Scientist: The target is an endolysin glycoside hydrolase: MIDIKKYLSALNIDSSWESILKKYLLAYNITKEKDIKMFLAQTSHESLSYKRLEESFKYRPEVLIKVFPKYFKTLEDAKDILSRGDEALANRVYGGRLGNNFDEGYKYRGRGIIQLTGKSNYIYYGKLLNIDLVNNPDWLLERNVAVNVACCYWINRGLLGIDDIRKATKKINGGYNGLEDRIKRYKKIENL

The starting antibody Fv: VH: QVHLVQSGAEVKEPGSSVTVSCKASGGDFDVMAISWVRQAPGQGLEWMGGIDLLINMVTSAQRFQGRVTFTADESTTTVYMDLSSLRSDDTAVYYCARVLREKLPPSRGIDPDGLDSWGQGTLVTVSS VL: EIVMTQSPATLSLSSGERATLSCRASRSVNRELAWYQQKPGQAPRLLIYDISFLATGFSARFAGSGSGTEFTLTISSLQSEDSAIYYCQQYHDPKGWTFGQGTKVEIK

The predicted pose of the binder on its target:
């Protein structure tokens, strides 16, 4: 297994993650240098360098309209939903989707270093790992579970062997959301 | 904007097979999901199944299992529907359509949101 | 399989009137419901998705509502170009997407 300390440092990922990452990268046979670099770049994007393991619903109203233009058309609507709190906002945008009941959007919000979102995904990866994520969604905030689920996701979505950042991004999110930041992070470690 | 162009009309004998092609342009083919829907003359819409290129999964509606196959050729950005053991009640217009998928930021969630781009349709007539 | 039932079969109204089309699912489809407009000789067009979200290229005269098993398409002021067959469709069951049988809207 190659030394990942220099990658973590370059990505501003706290060194306390090193032993957990090595454990699960080895367990899932994510050991080729290109695969490790791609994994770290993408997961660091999703988690703000492993600093945000839980999705934030704290938006300025004008940003909320840009992020969720399907659900919010006016500043008045955006201000109204923000005044009703995080659960109301999350249920508006995720309720009745991703396998959630209408009141479950907040319960199954994004968590972990891969930002697993939606009841169907919590059930699916919970079953694959024999971890009761659907009844204990906050377990994804624990570092070992976060890394375990992220590695499982990586294998399950067929991301091994992909060294093209654009192709990997499409496999993760079906498009190019966040591509500029993902490229920036990958370039920080690409030639180390 | 995704654009879907289908192969031309066909006349087939009972017991034979048909292949309908659907060429995609204007999008990212390697992450598309394409459904097939047929419509018999004067009738409603019937979903047949499709192919999801993001996860490399093929799904067939149960009533067509064993008779329908969906494939794709990335080099030509074309999907194919093959229907075998044709009978007179397979006479229909066959449509390909792209599955609209919403990525919910910042999430990993990708859900279908209906069929937003349709091919022009291919009439398959099964003679008696 | 999830059965989608539309009513009425035909809706014949004057220009400018409000049309209300009903769609019922045999069991809950959450929010995974779409409406399509189909004119003679044309492919269907996506009109409404996720119950209430208007597809690109359609007037705000079209509105979708409902939840779970009961859904409504409303056309607030019928125009001559709205004469078509309208289908609802569930995409909740990934192995069995189904359409309603359609409602034909006619302008008198």
């Amino acid at each position: 297994m190659i030394d990942i300390k220099k990658y973590l440092s370059a990505l501003n990922i706290d060194s306390s993650w090193e032993s957990i990452l090595k454990k699960y990268l080895l367990a899932y046979n994510i050991t080729k240098e290109k695969d490790i670099k791609m994994f770290l770049a993408q997961t660091s994007h999703e988690s703000l360098s492993y600093k945000r393991l839980e999705e934030s619903f704290k938006y300025r109203p004008e940003v909320l309209i840009k992020v969720f233009p399907k659900y919010f058309k006016t500043l008045e609507d955006a201000k109204d939903i923000l005044s009703r709190g995080d659960e109301a906002l999350a249920n508006r945008v995720y309720g009745g989707r991703l396998g959630n009941n209408f009141d479950e959007g907040y319960k199954y919000r994004g968590r972990g270093i891969i930002q697993l979102t939606g009841k169907s995904n919590y059930i699916y990866y919970g079953k694959l790992l024999n971890i009761d994520l659907v009844n204990n969604p906050d377990w994804l905030l624990e570092r070992n579970v976060a890394v375990n689920v992220a590695c499982c996701y990586w294998i399950n979505r067929g991301l091994l062997g992909i060294d093209d950042i654009r192709k990997a991004t499409k496999k993760i999110n079906g498009g190019y959301n966040g591509l500029e930041d993902r490229i920036k992070r990958y370039k920080k470690i690409e030639n180390l | 904007q995704v654009h879907l162009v289908q192969s031309g009309a066909e006349v087939k004998e009972p017991g034979s097979s048909v292949t309908v092609s659907c060429k995609a342009s204007g999008g990212d083919f390697d992450v598309m999901a394409i459904s097939w829907v047929r419509q018999a003359p004067g009738q409603g819409l019937e979903w047949m199944g499709g192919i999801d290129l993001l996860i490399n999964m093929v799904t067939s509606a149960q009533r067509f299992q064993g008779r329908v196959t969906f494939t794709a050729d990335e080099s030509t950005t074309t999907v194919y529907m093959d229907l075998s053991s044709l009978r007179s009640d397979d006479t229909a217009v066959y449509y390909c359509a792209r599955v609209l998928r919403e990525k919910l930021p910042p999430s990993r969630g990708i859900d279908p949101d209906g069929l937003d781009s349709w091919g022009q349709g291919t009439l398959v007539t099964v003679s008696s | 399989e999830i059965v989608m039932t539309q009513s009425p079969a035909t809706l014949s109204l004057s220009s400018g009137e409000r049309a209300t089309l009903s769609c019922r699912a045999s069991r809950s489809v959450n929010r995974e419901l779409a409406w399509y407009q189909q004119k003679p000789g044309q492919a269907p067009r996506l009109l409404i998705y996720d119950i209430s979200f208007l597809a690109t290229g359609f007037s705000a005269r079209f509105a979708g509502s409902g939840s779970g098993t009961e859904f409504t398409l409303t056309i607030s002021s019928l125009q001559s170009e709205d004469s078509a067959i309208y289908y609802c469709q569930q995409y909740h069951d990934p192995k069995g997407w189904t359409f309603g049988q359609g409602t034909k809207v006619e302008i008198k």

Where does it sit?

Colleague: On helices and loops rich in basic and aromatic residues. The heavy chain (HC) meets target Lys170 and Lys171, and its CDR-H3 reaches Tyr94 and Leu98. Acidic residues from both HC and the light chain (LC) pair with target Lys70 and Arg97. Numbering is sequential along each chain, and residues labelled HC or LC are the antibody's. All structures and binding changes here are computed, not measured.

Scientist: The first trial puts serine in place of HC Asp30 and glutamate in place of HC Leu54. Would that beat the starting design?

Colleague: Probably not; it is predicted to fall short, with no reliable pose. Asp30 forms a salt bridge with target Lys170 and Leu54 rests against Lys171, so losing either could matter.

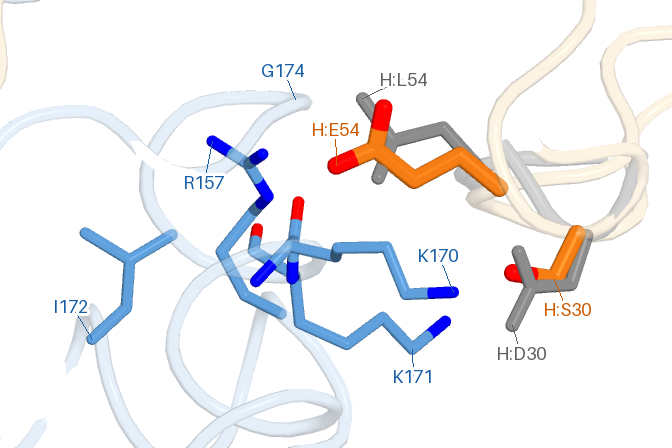
Glutamate at HC 54 and serine at HC 30, overlaid on the earlier pose near target Lys170 and Lys171, with old side chains gray, new ones orange and target residues blue. In every panel, a dashed line is a polar contact in that particular model; some don't hold up in repeat predictions, and the text doesn't count them.

Scientist: Where do we stand with serine in place of both HC Asp28 and LC Arg31, valine in place of HC Ile110 and glutamate in place of HC Asp113?

Colleague: Behind the start in predicted binding, and the pose is uncertain. The original residues all touch the target, including Asp113 at Lys70 and Arg97, and LC Arg31 at Gly96 and Phe102. No single replacement can be blamed.

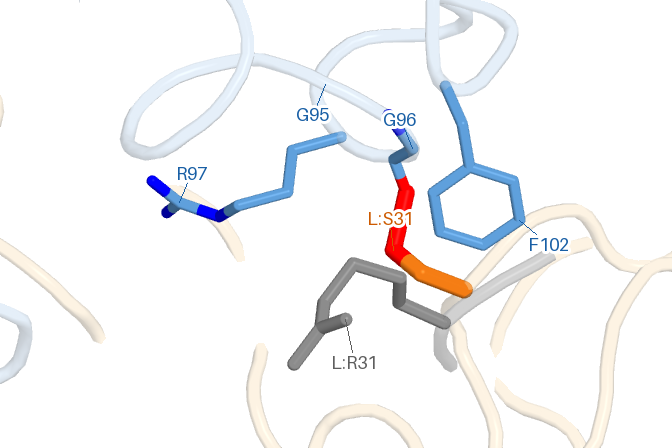
Serine in place of LC Arg31, with target Gly96 and Phe102.

Scientist: Which way does proline in place of HC Lys103 shift affinity?

Colleague: Downward, the prediction says, without a dependable pose. Lys103 only grazes target Asn173 and Asn177, so contacts explain little. Proline may restrict the shape of CDR-H3.

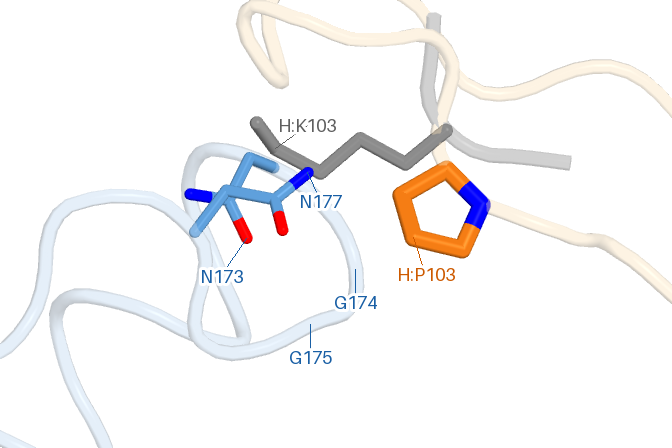
Proline in place of HC Lys103, with target Asn173 and Asn177.

Scientist: Would tyrosine in place of HC Pro112 be a step backward?

Colleague: No, a predicted step forward, and it becomes the current lead. Pro112 brushes target Arg97, while the tyrosine makes no lasting contact. Elsewhere, HC Leu54 gains target Gly174, HC Ile55 gains Arg157 and the HC Arg108 backbone bonds to Asn121, though contacts at HC Ile110 and Asp111 lapse. The benefit may come from the loop resettling.

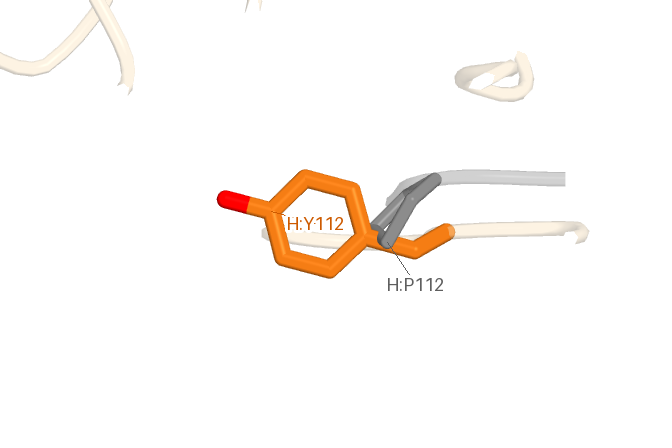
Tyrosine in place of HC Pro112, with no target residue close enough to draw.

Scientist: Suppose we put leucine in place of HC Ile55, isoleucine in place of HC Arg108, tyrosine in place of LC Arg31 and methionine in place of LC His92. Would that beat the current lead?

Colleague: Most likely, yes; predicted binding improves, and all four carry forward. HC 108 trades a salt bridge with target Glu46 for packing against Ile114, Leu116 and Tyr153, a greasy patch that plausibly suits isoleucine. LC Tyr31 lies over target Gly95, Gly96 and Phe102. HC Leu55 keeps the Arg157 contact, and LC Met92 has no steady partner. The credit belongs to the set.

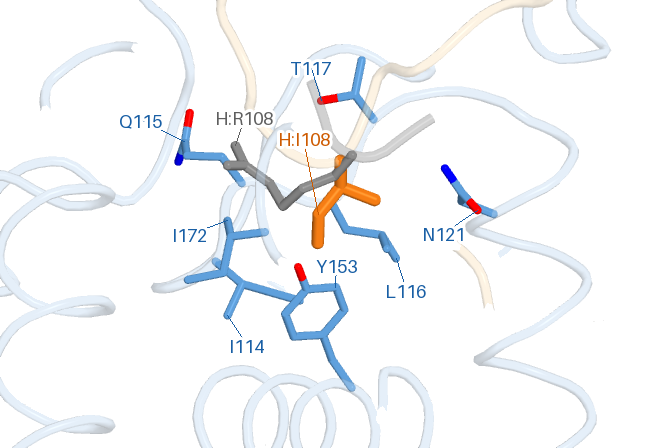
Isoleucine in place of HC Arg108, with target Ile114, Leu116 and Tyr153.

Scientist: How does a variant with arginine in place of HC Ser107 and aspartate in place of HC Gly109 compare?

Colleague: Far behind the current lead, as modelled. Ser107 hydrogen-bonds to target Glu46 and Arg182; arginine gives those up to pair with Glu55. Asp109 brings a charge against target Leu98 and Thr117, and HC Pro105 and Pro106 lose their packing. The bulkier pair may displace the loop.

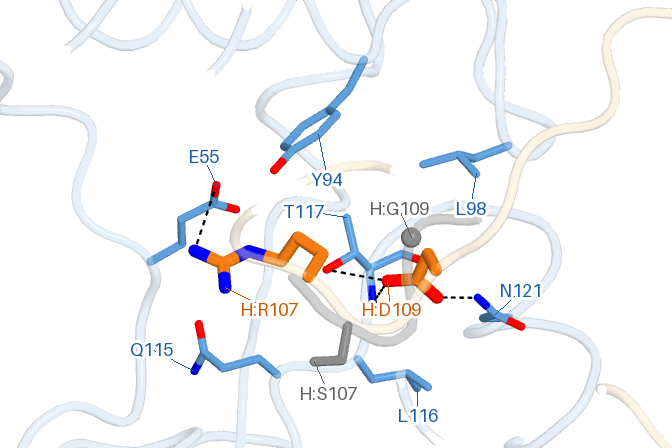
Arginine at HC 107 and aspartate at HC 109, with target Glu55, Leu98 and Thr117.

Scientist: Predict the shift with isoleucine in place of HC Leu54, asparagine in place of HC Leu104, valine in place of HC Ile108 and proline in place of HC Ile110.

Colleague: Affinity likely drops sharply, and no trustworthy pose emerges. Leu104 nestles against target Tyr94 and Leu98, where a polar amide seems a poor substitute, but the other replacements could contribute.

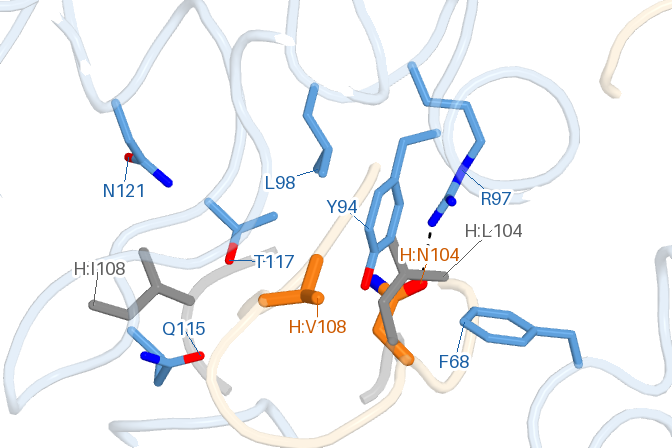
Valine at HC 108 and asparagine at HC 104, with target Tyr94, Leu98 and Thr117.

Scientist: Would asparagine in place of HC Leu54, with tryptophan in place of LC Phe53, set us back?

Colleague: Yes, predicted binding worsens greatly, with the pose in doubt. Leu54 lies against target Arg157, Lys171 and Gly174, and Phe53 against Lys70. Those long side chains offer hydrocarbon stems to pack on, which asparagine may cover poorly and tryptophan may crowd.

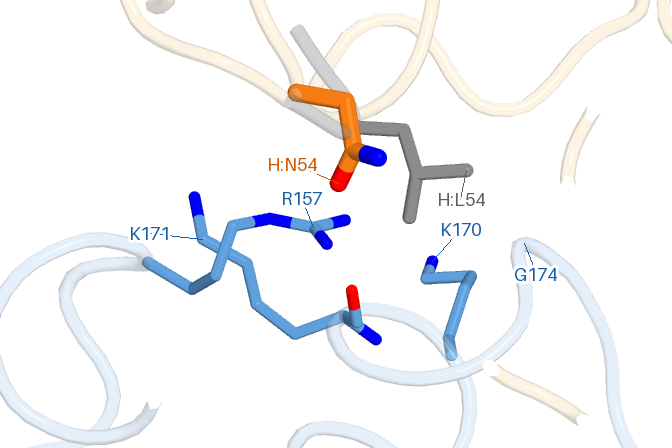
Asparagine in place of HC Leu54, with target Arg157, Lys171 and Gly174.

Scientist: Take glutamate in place of both HC Asp28 and HC Asp113, threonine in place of HC Pro105 and glycine in place of LC Tyr49. Would that outdo the current lead?

Colleague: Probably not; it is predicted to fall far short and cannot be placed reliably. The aspartates pair with target Lys170 and Lys70, and glutamate keeps the charge but changes the reach. Pro105 sits against target Val67 and Phe68, while LC Tyr49 hardly meets the target. The cause stays unresolved.

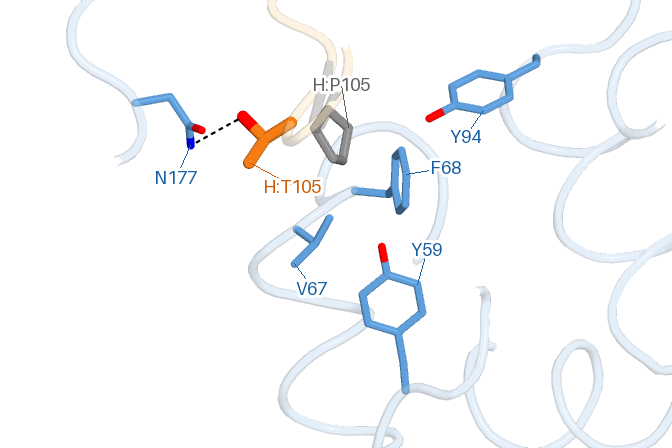
Threonine in place of HC Pro105, with target Val67 and Phe68.

Scientist: Where does glycine in place of LC Asn30 leave us?

Colleague: Ahead in the prediction, making it the current lead. Asn30 touches target Gly96 and Phe102 and bonds to the Asn100 backbone, and glycine gives up nearly all of that. However, LC Glu32 now reaches target Arg97 and LC Met92 reaches Gly99. Removing the side chain may let its neighbours settle closer.

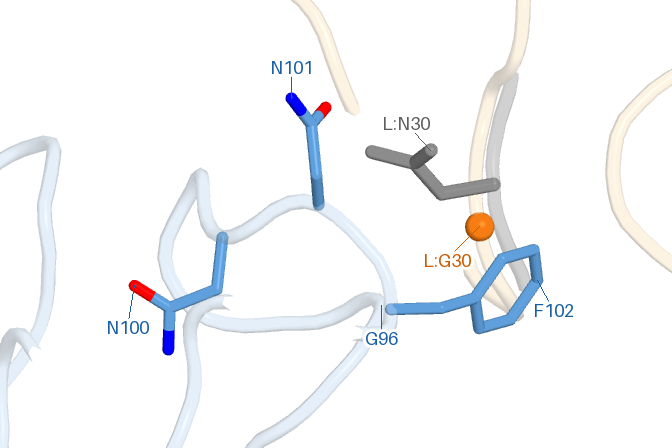
Glycine in place of LC Asn30, with target Gly96, Asn100 and Phe102.

Scientist: Which way does affinity move with arginine in place of HC Pro106?

Colleague: Neither way; it is likely unchanged, so proline stays. Arginine gains a salt bridge with target Glu55 and packing on Gln115, but leaves Tyr94 and approaches the like-charged target Arg52. These effects may cancel.

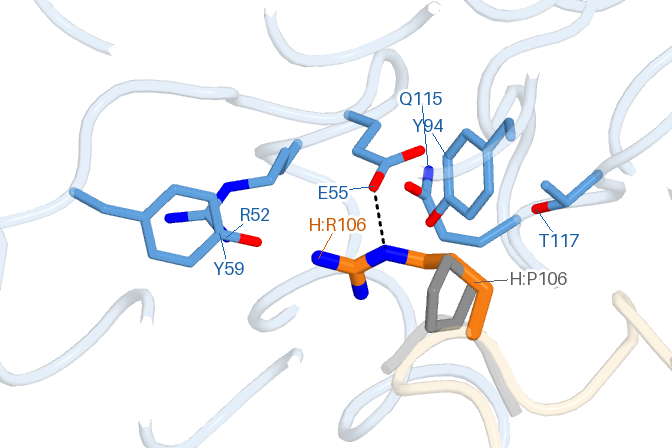
Arginine in place of HC Pro106, with target Arg52, Glu55 and Gln115.

Scientist: Would tryptophan in place of HC Asp30, with arginine in place of HC Leu53, be a step backward?

Colleague: No, it is a computed step forward, and both are kept. The salt bridge with target Lys170 gives way to a broad ring against Lys167, Lys170 and Lys171, which plausibly suits their stems. HC 53 keeps its backbone bond to Lys171, while HC Leu54 loses its packing on Arg157. Neither replacement is tested alone.

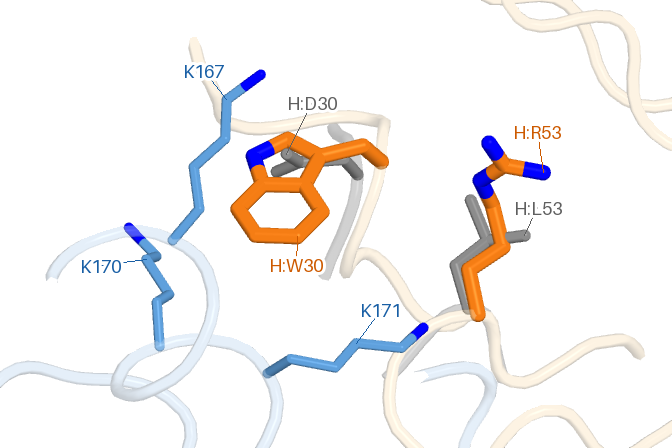
Tryptophan at HC 30 and arginine at HC 53, with target Lys167, Lys170 and Lys171.

Scientist: If we had glycine in place of HC Ile108 and methionine in place of LC Val29, would that beat the current lead?

Colleague: Probably not; predicted binding is much weaker. Glycine loses the packing against target Tyr153, presumably leaving a gap. LC 29 only skims the target either way, though LC Met92 also loses target Gly99.

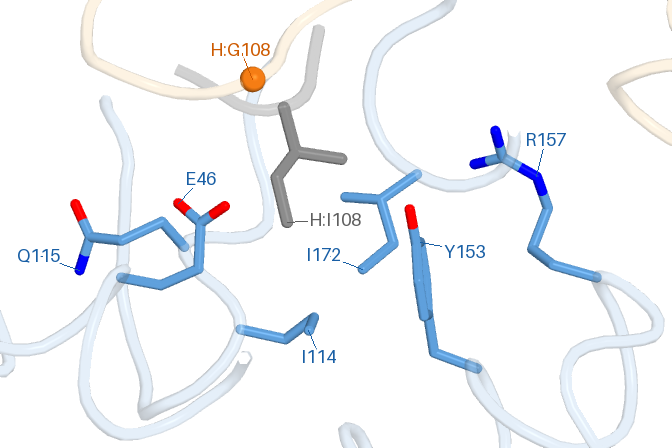
Glycine in place of HC Ile108, with target Ile114 and Tyr153.

Scientist: Where do we stand with tyrosine in place of HC Arg53, phenylalanine in place of HC Leu54, glutamine in place of HC Glu102 and threonine in place of LC Ser28?

Colleague: Well behind, by the prediction. Phe54 touches more of the target, including Ile172 and Asn173, but HC Lys103 and Ile110 lose their hold on that stretch. Gln102 keeps the hydrogen bond to target Tyr71 and loses the salt bridge with Lys70. The other two positions show little change. Crowding or the lost charge could be responsible.

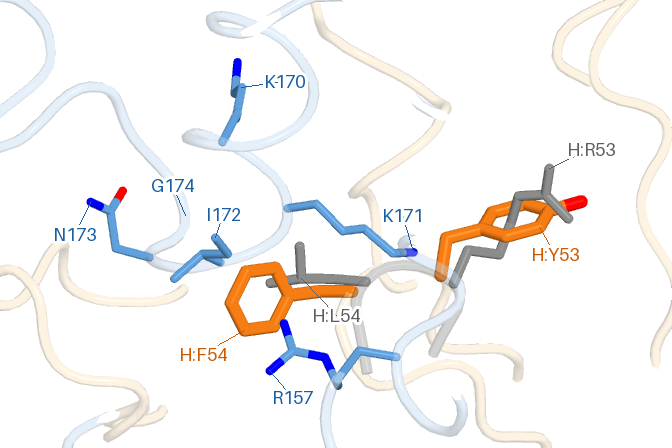
Phenylalanine at HC 54 and tyrosine at HC 53, with target Arg157, Lys171 and Asn173.

Scientist: Predict the shift with glutamine in place of HC Pro106 and alanine in place of HC Gly109.

Colleague: Upward; affinity likely rises, and this becomes the current lead. Both original residues make only glancing contact. Gln106 hydrogen-bonds to target Glu55 and Gln115 without bringing a positive charge near Arg52. Ala109 tucks a methyl against target Leu98 and Thr117, and HC Ile108 also gains Thr117. Either or both may help.

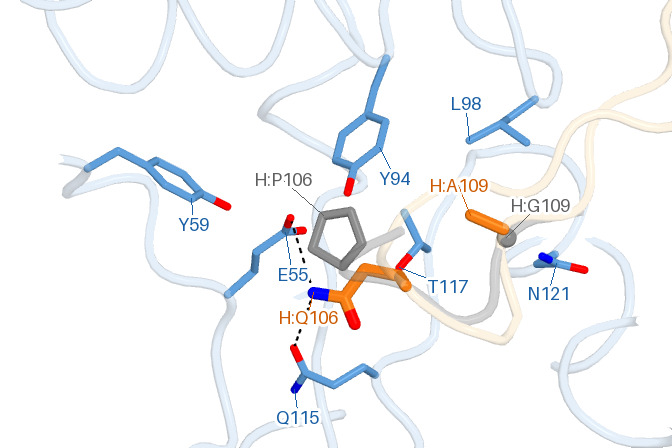
Glutamine at HC 106 and alanine at HC 109, with target Glu55, Gln115, Leu98 and Thr117.

Scientist: Would isoleucine in place of HC Val31, with proline in place of HC Leu54, lose ground?

Colleague: Yes, modelled binding worsens. Ile31 adds target Gly174, but Pro54 loses the packing on Lys171 and Gly174, keeping only the backbone bond to Arg157. HC Glu102 gains a salt bridge with target Arg97, while HC Leu104, Gln106 and Ile108 each shed a contact, suggesting that the disturbance spreads.

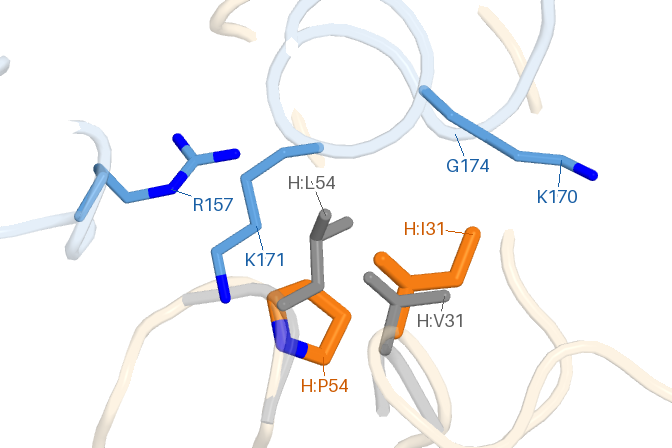
Proline at HC 54 and isoleucine at HC 31, with target Arg157, Lys171 and Gly174.

Scientist: Would valine in place of HC Ile108, on its own, beat the current lead?

Colleague: Probably not; they are predicted to be about even, so isoleucine stays. Valine keeps the packing on target Leu116, Thr117 and Tyr153 and the backbone bond to Asn121. Either branched side chain seems sufficient.

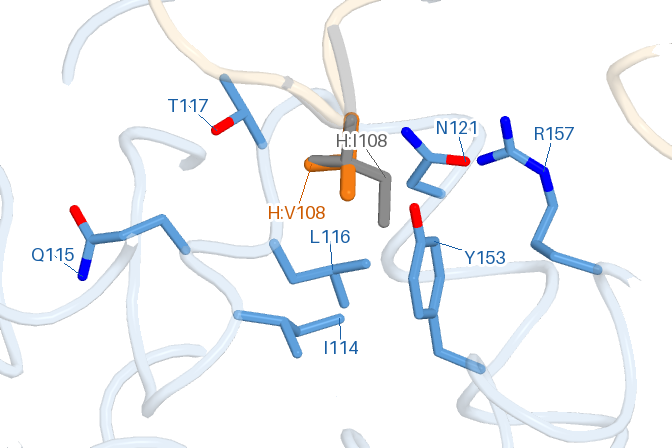
Valine in place of HC Ile108, with target Leu116, Thr117 and Tyr153.

Scientist: Which design is best overall?

Colleague: The one that adds HC Gln106 and Ala109 to the earlier retained replacements. It is predicted to bind far better than the start, with a confidently modelled interface.

Its sequence: VH: QVHLVQSGAEVKEPGSSVTVSCKASGGDFWVMAISWVRQAPGQGLEWMGGIDRLLNMVTSAQRFQGRVTFTADESTTTVYMDLSSLRSDDTAVYYCARVLREKLPQSIAIDYDGLDSWGQGTLVTVSS VL: EIVMTQSPATLSLSSGERATLSCRASRSVGYELAWYQQKPGQAPRLLIYDISFLATGFSARFAGSGSGTEFTLTISSLQSEDSAIYYCQQYMDPKGWTFGQGTKVEIK

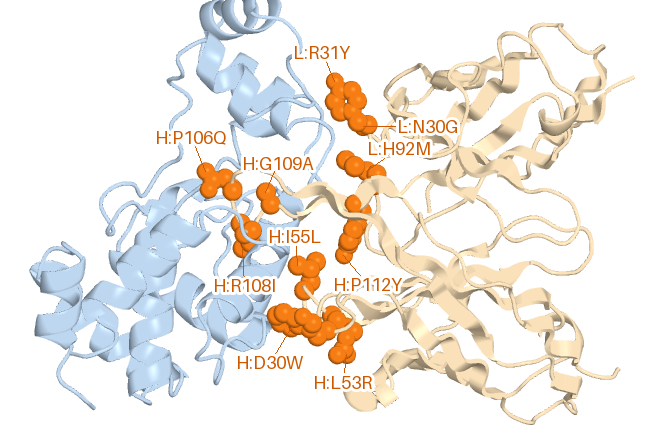
The whole final complex, with the target pale blue, the binder pale orange and side chains that differ from the start as orange spheres.

Scientist: So what does this target want?

Colleague: The predictions favor a closely fitted CDR-H3. That means hydrophobic HC Leu104 and Pro105 against target Tyr94, Leu98 and Phe68, neutral hydrogen-bonding residues at HC 106 and 107, isoleucine or valine at HC 108, and a small side chain at HC 109.

Around it, they favor acids at HC 102, 111 and 113 and LC 50 facing target Lys70 and Arg97. The target's Lys167, Lys170 and Lys171 suit nonpolar packing from HC Trp30 and Leu54, with HC Asp28 supplying a salt bridge. LC Tyr31 covers the target's Gly96 loop, beside a glycine at LC 30. HC Tyr112 helps too, apparently indirectly.

They argue against proline at HC 103 and, less certainly because those replacements come in groups, against replacing HC Leu54, stripping the side chain from HC 108, or putting bulky charged residues at HC 107 and 109.